# A minibinder against the GlcT PRD domain

The target is a PRD domain of the protein GlcT from Staphylococcus aureus. Its site is a largely helical surface that combines arginines and histidines with aromatic side chains and an adjoining loop. The binder is a helical miniprotein of 94 residues.

Target sequence: HEMTLINNVIKKGIDIIESDLVTTVDKESLQYQRFIRHVQFLIRRLRRKEYIHAQDDFVSMIKNHYPICYNTAYKILTMIQKQFDVNISESEIIYLTLHIHHFEERINQS

Starting binder sequence: GEKEIALKLIKVAGNDKMQAKLSKRLKKKGAKKGISDEKVDEFVWKLGEIAAAYMEMKSPKKREIIEKNVIKLAKDPDFKDFVVEEMEEVLKES

This is the structural model for those sequences.
Amino acid sequence: HEMTLINNVIKKGIDIIESDLVTTVDKESLQYQRFIRHVQFLIRRLRRKEYIHAQDDFVSMIKNHYPICYNTAYKILTMIQKQFDVNISESEIIYLTLHIHHFEERINQS
Amino acid sequence: GEKEIALKLIKVAGNDKMQAKLSKRLKKKGAKKGISDEKVDEFVWKLGEIAAAYMEMKSPKKREIIEKNVIKLAKDPDFKDFVVEEMEEVLKES
């Protein structure tokens, strides 16, 4: 049941990515599988109350450098926060921002 | 110093082959210390994402910010005792 909930959240996250970045995600790609795994690990870690930290200037820099990917990550993590009743920090948002950005980069270069 | 360590970590994490070697080495050492493969995968993925950002951000000021964040990751209690040594071994193999 937990895996079903996580998979449903991941599917909604992909919909948000496709809409915000105006793209179509290849769900058979290695990039998609890596993204799924990162989100699964993220959710499990947050449910264990294990948090990551990044320095404030790094967080600010990533947010400003990738604003579209940041907004997309923010939407996804807000959905995760509601679904699993977990705490979300800016550090989580900016690391997911990087995952989304590099996911987009690999799709566009394939 | 710390800048040299940061640059080496970025180099290793930014290269797909070297990143895979680092991951394998950290899993082997981590297992002996009770660190799950999942934690290793997440740690290495974070390093890889940061290294890619480093390559994109040409500004010295932005690069310095990234270097400092890499050192903070290298001081992670789960990995601090062996990550630099394992990184150095990957560099020797390259």

At the start, binder helix 3 runs from target Phe41 and Arg45 past Tyr95, His99 and His102, while binder helix 4 lies against target Gln55, Phe58 and Met61. Every structure here, and every gain, loss or lack of change, is computed rather than measured. Each step is compared with the parent sequence, the best design up to that point.

## Helix 4 and the middle of helix 3

Step 1, Ser23Ala + Asn69Gln, is predicted to be tolerated, with no real gain. Binder position 23 makes no lasting contact in either form. On helix 4, Gln69 still lies against target Phe58 and hydrogen-bonds to Tyr95 and the Gln55 backbone; it adds Ala54 but loses the bond from its own backbone to Gln55. The longer amide appears to do much the same job, and the parent sequence stays.

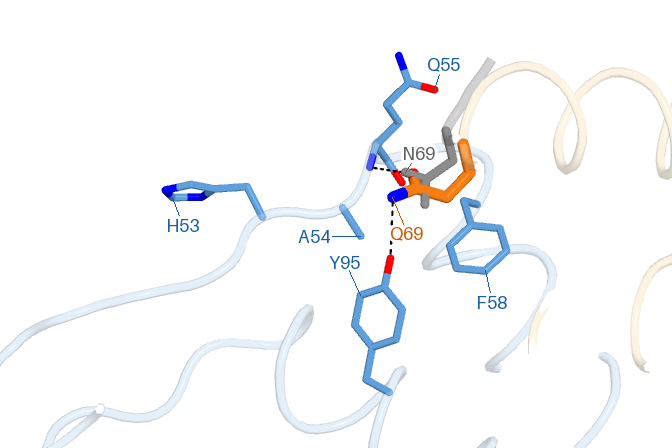
Asn69Gln, with the old side chain in gray, the new one in orange, and target Ala54, Gln55, Phe58 and Tyr95 in blue. Dashes in these pictures mark polar contacts in a single prediction; the description keeps to bonds found in a majority of the models.

In step 2, Asp41Leu + Glu49Gln, the modelled interaction gets weaker. Leu41 settles against target Phe41, which the aspartate only grazes. Gln49 stays in contact with target His99 and His102 but leaves Leu98. Each mutation removes a negative charge from helix 3 near a basic surface, which may matter, though their effects cannot be separated. Neither is kept.

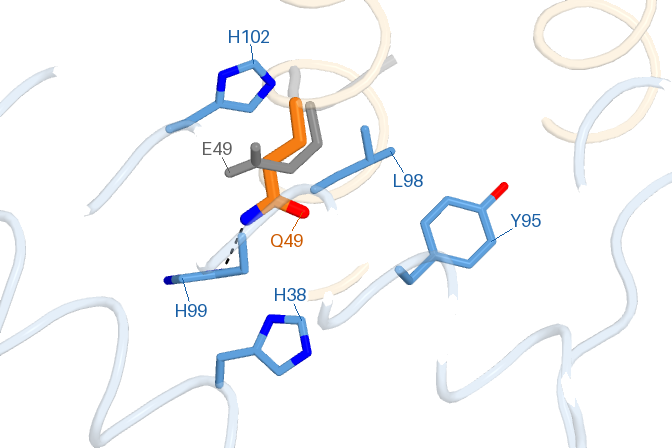
Glu49Gln beside target Leu98, His99 and His102.

Step 3, Gln19Glu + Glu49Gly, is predicted to bind slightly better and becomes the parent sequence. Position 19 on binder helix 2, previously without a stable partner, forms a salt bridge with target Arg34. Gly49 gives up the side-chain contacts with target Leu98, His99 and His102, and bonds to His99 through its backbone. Binder Asp41 also gains a salt bridge with target Arg37. The new charge pairs may offset the lost contacts, but neither mutation can be credited alone.

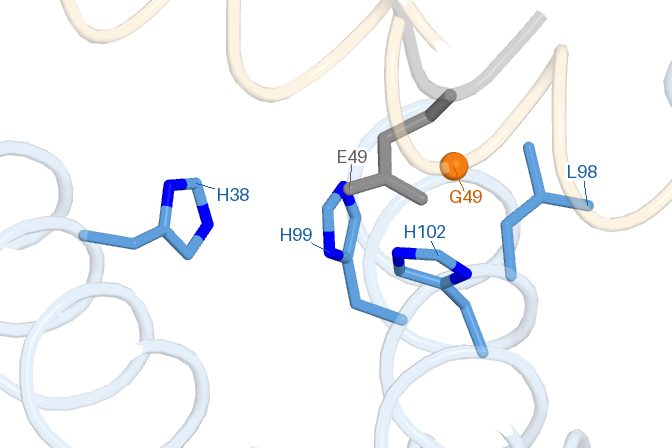
Glu49Gly with target His38, Leu98, His99 and His102.

Gly48Val, in step 4, is predicted to be advantageous and is carried forward. The glycine only skims target His99 and His102, whereas valine rests against Arg34 and His99. A compact nonpolar side chain probably fills spare room here, and replacing a flexible glycine may also steady the helix.

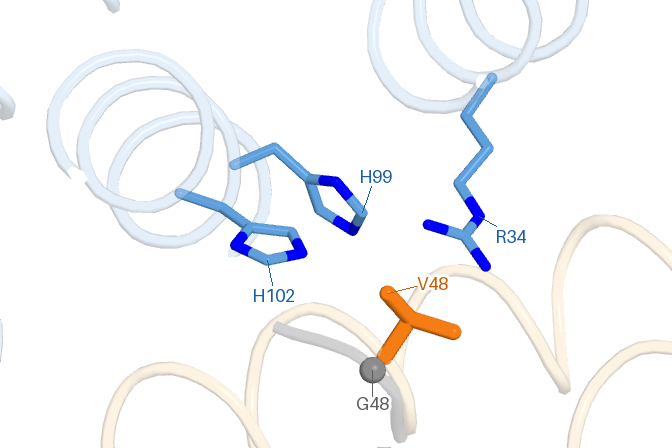
Gly48Val among target Arg34, His99 and His102.

## Acidic residues facing the target's arginines

Step 5, Glu42Thr, leaves the modelled interaction about the same and is not adopted. Glu42 forms a salt bridge with target Arg45, hydrogen-bonds to His38 and touches Phe41. Threonine offers just a hydrogen bond to Arg45, while binder Trp45 picks up a bond to target His38. This exchange may explain why the charge is dispensable.

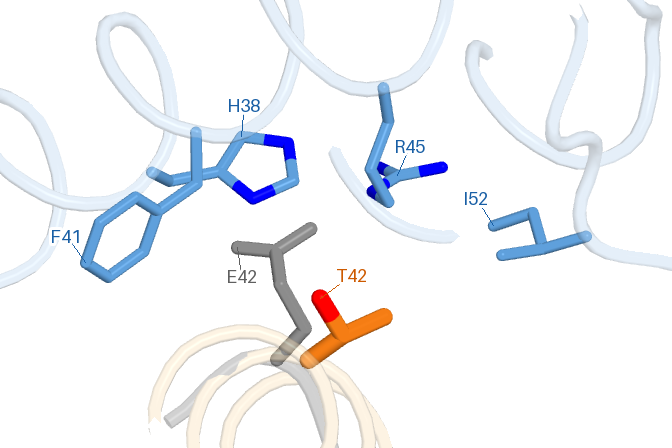
Glu42Thr facing target His38, Phe41 and Arg45.

Step 6, Asp41Gln, is predicted to be severely damaging and is dropped. Contact with target Phe41 persists, but the salt bridge to Arg37 becomes a hydrogen bond from a neutral amide. Nearby, binder Trp45 loses target Leu96 and its backbone bond to His99. The negative charge seems important here, a reading consistent with the Leu41 pair in step 2.

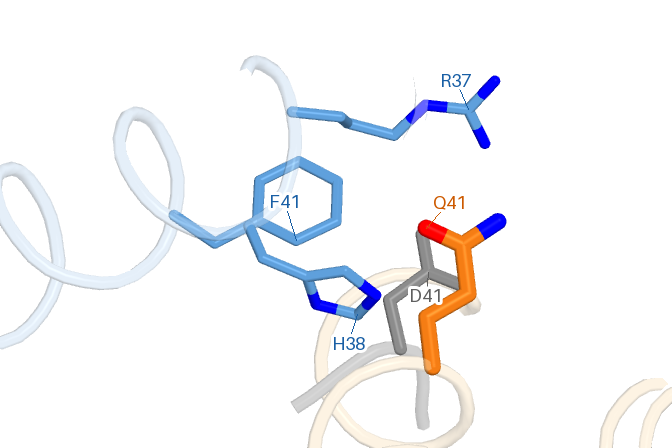
Asp41Gln near target Arg37, His38 and Phe41.

With Asp16His in step 7, the design is predicted to bind worse, so the parent sequence stands. Asp16 on helix 2 touches target Leu30 and forms salt bridges with Arg34 and Arg106. Histidine manages only a hydrogen bond to Arg106. A mostly uncharged ring is presumably a poor substitute for a carboxylate between arginines.

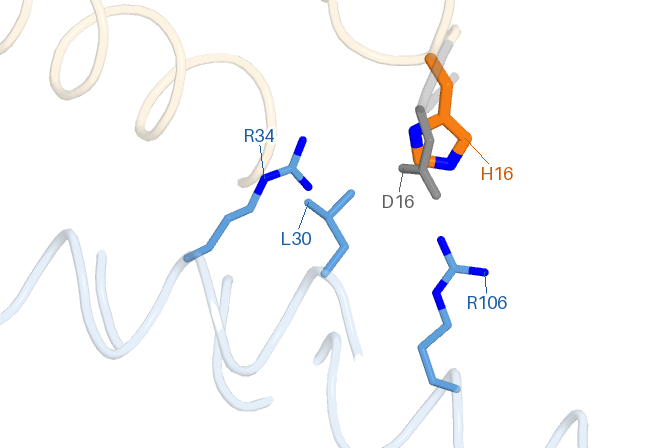
Asp16His with target Leu30, Arg34 and Arg106.

## Around target Tyr95 and the neighbouring loop

In step 8, Asn69Leu makes the modelled interaction much weaker and is set aside. Leucine preserves the contact with target Phe58 but cannot hydrogen-bond to Tyr95, and binder Ile50 comes away from Phe58. Since leucine is close to asparagine in size and glutamine is tolerated in step 1, the missing amide is the likely cause.

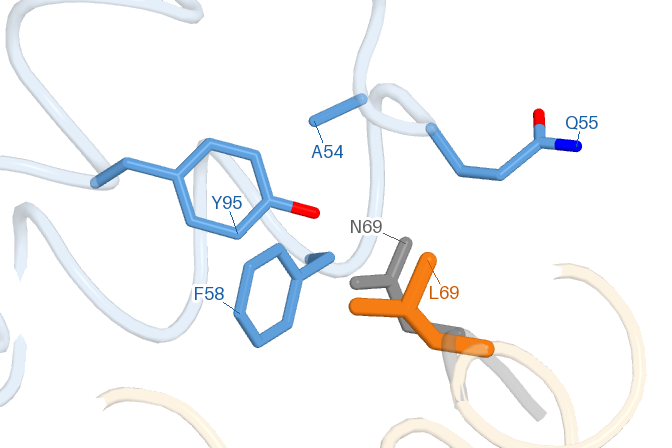
Asn69Leu beside target Gln55, Phe58 and Tyr95.

Step 9, Lys46Leu + Lys72Leu, is predicted to be damaging, and neither mutation is retained. Leu46 keeps target Tyr95 and adds Ile52, while position 72 shifts from target Gln55 to Ala54. Elsewhere, binder Asp41 loses its contacts with target Arg37 and Phe41. That disturbance could outweigh the added nonpolar contact, but it cannot be assigned to either leucine.

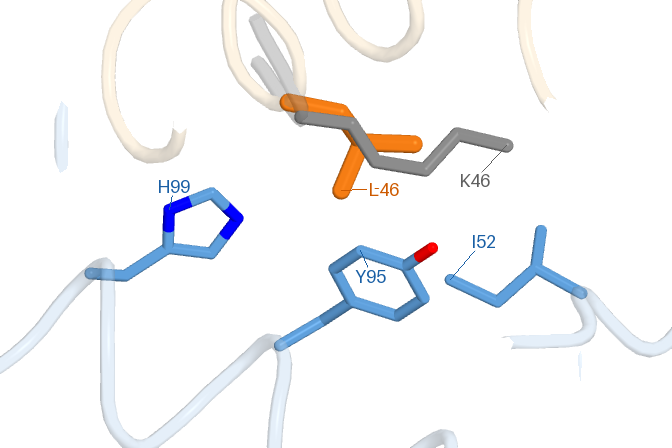
Lys46Leu with target Ile52, Tyr95 and His99.

## The surface around target Arg34

Trp45Gln, step 10, is predicted to bind far worse and is discarded. In the parent sequence, this helix 3 tryptophan nestles among target Arg34, His38, Tyr95, Leu96 and His99. Glutamine reaches only Arg34 and His99, and binder Asp16 loses its salt bridge to target Arg106. The broad indole ring apparently spans a space that a slender amide cannot fill.

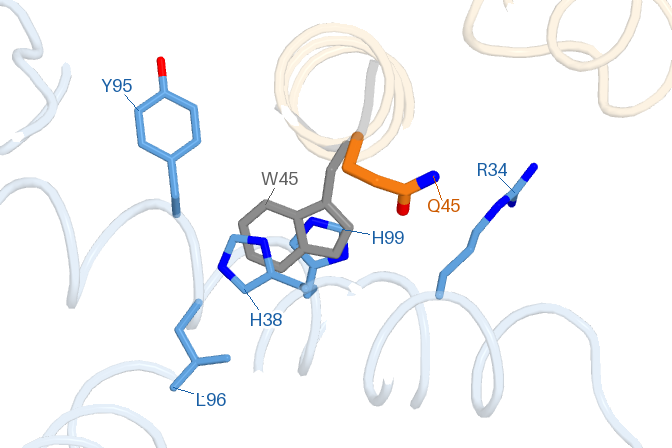
Trp45Gln among target Arg34, His38, Tyr95, Leu96 and His99.

In step 11, Asp16Glu weakens the modelled interaction, so aspartate stays. Glutamate still touches target Leu30, but the salt bridges with Arg34 and Arg106 disappear although the charge is unchanged. Together with the histidine result, this suggests that position 16 needs a negative charge held at the reach of the shorter side chain.

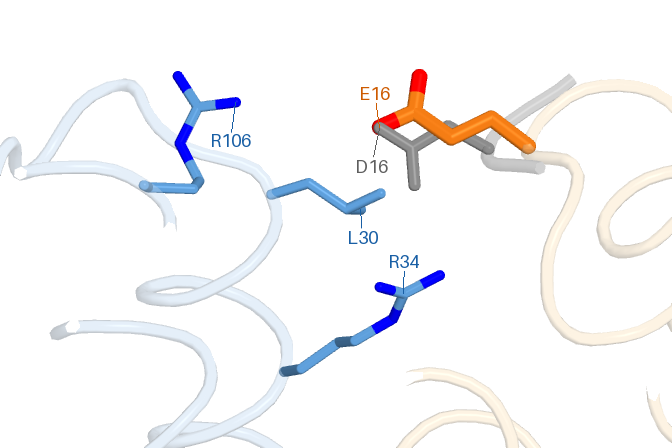
Asp16Glu near target Leu30, Arg34 and Arg106.

## The end of helix 3 and target Tyr66

Step 12, Glu56Asp, is predicted to be neutral and leaves the parent sequence unchanged. Aspartate still lies against target Tyr66 and hydrogen-bonds to it. It also touches target His101 but comes close to the like-charged Glu105. With the Tyr66 bond intact, the smaller gains and losses may cancel.

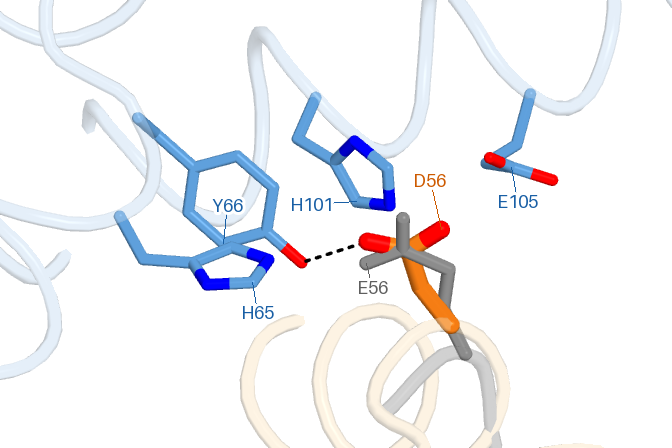
Glu56Asp with target Tyr66, His101 and Glu105.

Step 13, Glu56Ile, is predicted to be strongly damaging and is not kept. Isoleucine rests on target His101 and Glu105 and abandons Tyr66, while binder Ile50 and Ile66 lose target Phe58. Those Phe58 contacts also vanish with the tolerated aspartate, so losing the polar link to Tyr66 is the more plausible explanation.

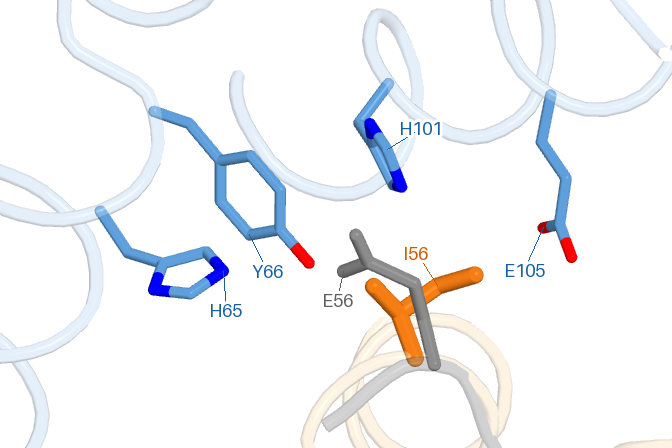
Glu56Ile beside target His65, Tyr66, His101 and Glu105.

For Ala53Phe in step 14, predicted binding is worse, and alanine remains. Alanine touches only target Tyr66, whereas phenylalanine also reaches Phe58, Met61, Ile62, His65 and Leu98. However, binder Met57 loses target Met61 and Tyr66, and binder Lys62 loses its hydrogen bond to target His65. The ring seems to win its contacts by displacing neighbours that already fit.

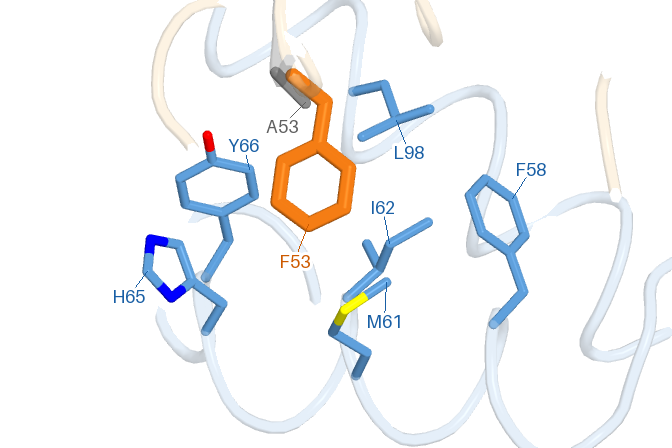
Ala53Phe among target Phe58, Met61, Ile62, His65, Tyr66 and Leu98.

## Contacts near target His99 and Tyr95

In step 15, Trp45Asp makes the modelled interaction far weaker and is rejected. Aspartate forms a salt bridge with target Arg37 and hydrogen bonds with His38 and His99, but the tryptophan's extensive packing is gone, and binder Val48 parts from target His99. As with glutamine, polar contacts appear unable to replace a large buried ring.

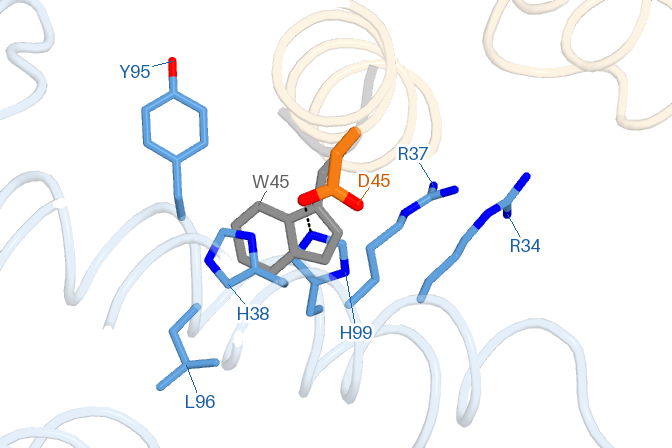
Trp45Asp with target Arg34, Arg37, His38, Tyr95, Leu96 and His99.

Asn69Ile, step 16, is predicted to bind worse and is not carried forward. Like leucine, isoleucine keeps target Phe58 and forfeits the hydrogen bond to Tyr95. Binder Ile50 and Ile66 also slip off target Phe58. A different nonpolar shape thus points to the same need for a polar group.

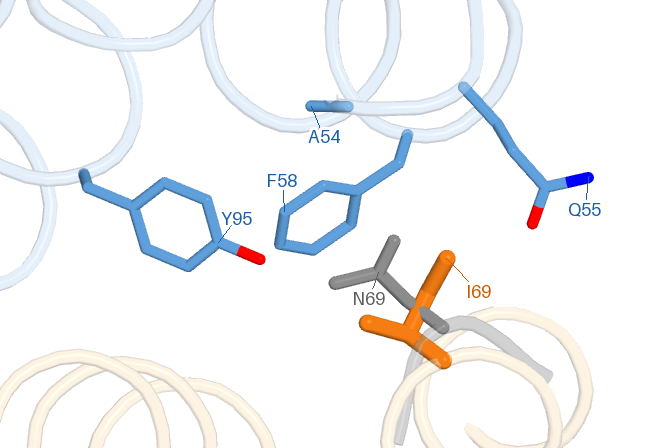
Asn69Ile near target Gln55, Phe58 and Tyr95.

Step 17, Val48Gln, is predicted to be damaging, so valine stays. Glutamine maintains contact with target Arg34 and His99 and adds hydrogen bonds to His99 and His102. Yet the salt bridges from binder Asp16 to target Arg106 and from binder Asp41 to target Arg37 are lost. The longer side chain may shift the binder enough to cost more than its new bonds provide.

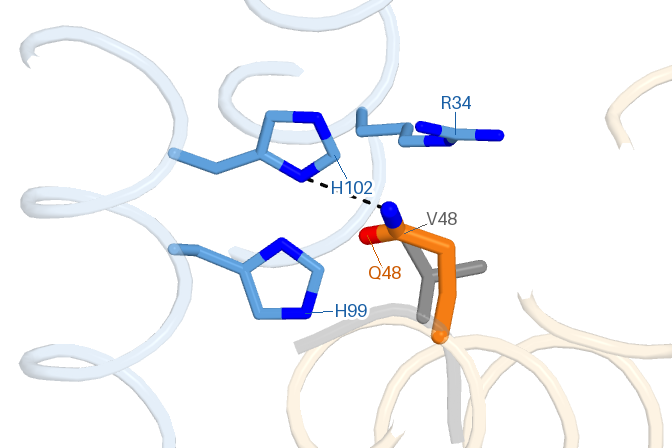
Val48Gln facing target Arg34, His99 and His102.

## Helix 4 against the target loop

Step 18, Lys72Phe, is predicted to be slightly advantageous and enters the parent sequence. Lysine touches only target Gln55, while phenylalanine lies along His53, Ala54 and Gln55. Binder Asn69 also regains its backbone-mediated hydrogen bonds with target Gln55. The flat ring probably covers this loop better; leucine in step 9 reaches only Ala54, though it is paired there with another mutation.

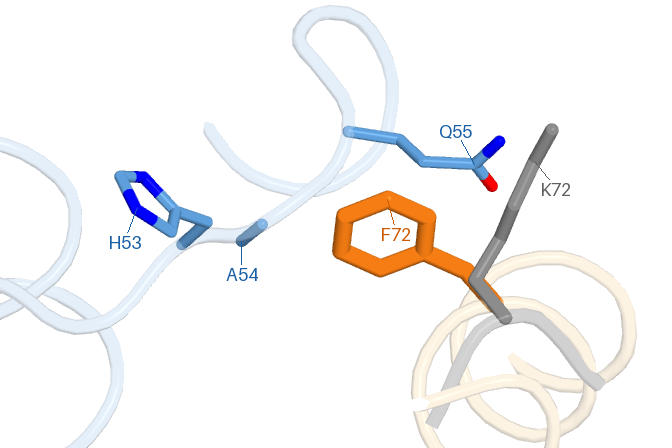
Lys72Phe beside target His53, Ala54 and Gln55.

Step 19, Asn69Phe, is predicted to bind much worse and is dropped. The ring touches target Ala54, Gln55, Phe58 and Tyr95, but the hydrogen bonds to Gln55 and Tyr95 disappear. Farther away, binder Asp16 loses target Leu30 and Arg34. Every nonpolar replacement tried at position 69 fares worse, which suggests that the amide helps position the binder.

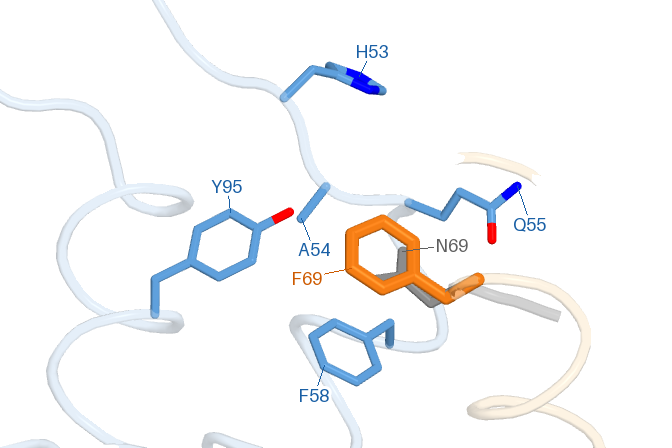
Asn69Phe with target Ala54, Gln55, Phe58 and Tyr95.

## The whole interface

The best design carries Gln19Glu + Gly48Val + Glu49Gly + Lys72Phe. It is predicted to bind far better than the starting design, and its interface is modelled with confidence.

Final binder sequence: GEKEIALKLIKVAGNDKMEAKLSKRLKKKGAKKGISDEKVDEFVWKLVGIAAAYMEMKSPKKREIIEKNVIFLAKDPDFKDFVVEEMEEVLKES

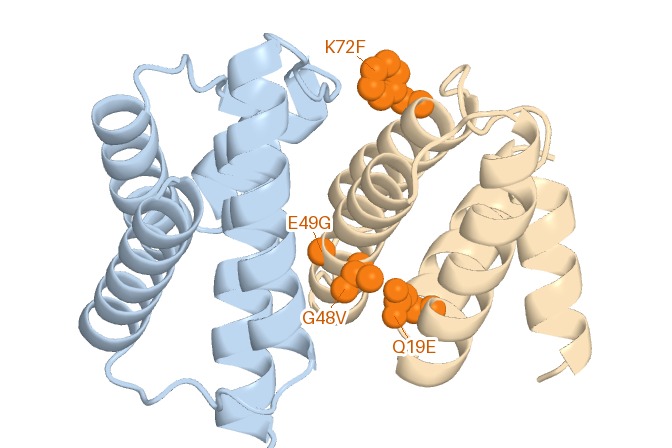
The final complex, with the target in pale blue, the binder in pale orange and the side chains that differ from the start as orange spheres.

The predictions favor a binder anchored by a large aromatic residue, Trp45, among target Arg34, His38, Tyr95, Leu96 and His99, with a compact nonpolar Val48 beside it. They also favor well-placed acids: binder Asp16 between target Arg34 and Arg106, and binder Asp41 against target Arg37. Binder Glu19 and Gly49 are supported only as a pair, while position 42 accepts threonine in place of glutamate.

Across the rest of the site, the models prefer an amide at binder position 69 that can bond to target Tyr95 and Gln55, and a hydrogen-bonding residue such as glutamate or aspartate at binder position 56 for target Tyr66. Binder position 53 does better with alanine than with a bulky ring, whereas phenylalanine at 72 adds a little along the target loop. The changes to avoid are small polar residues at 45, nonpolar residues at 56 or 69, loss of charge at 16 or 41, and extra length at 16, 48 or 53 that disturbs established contacts.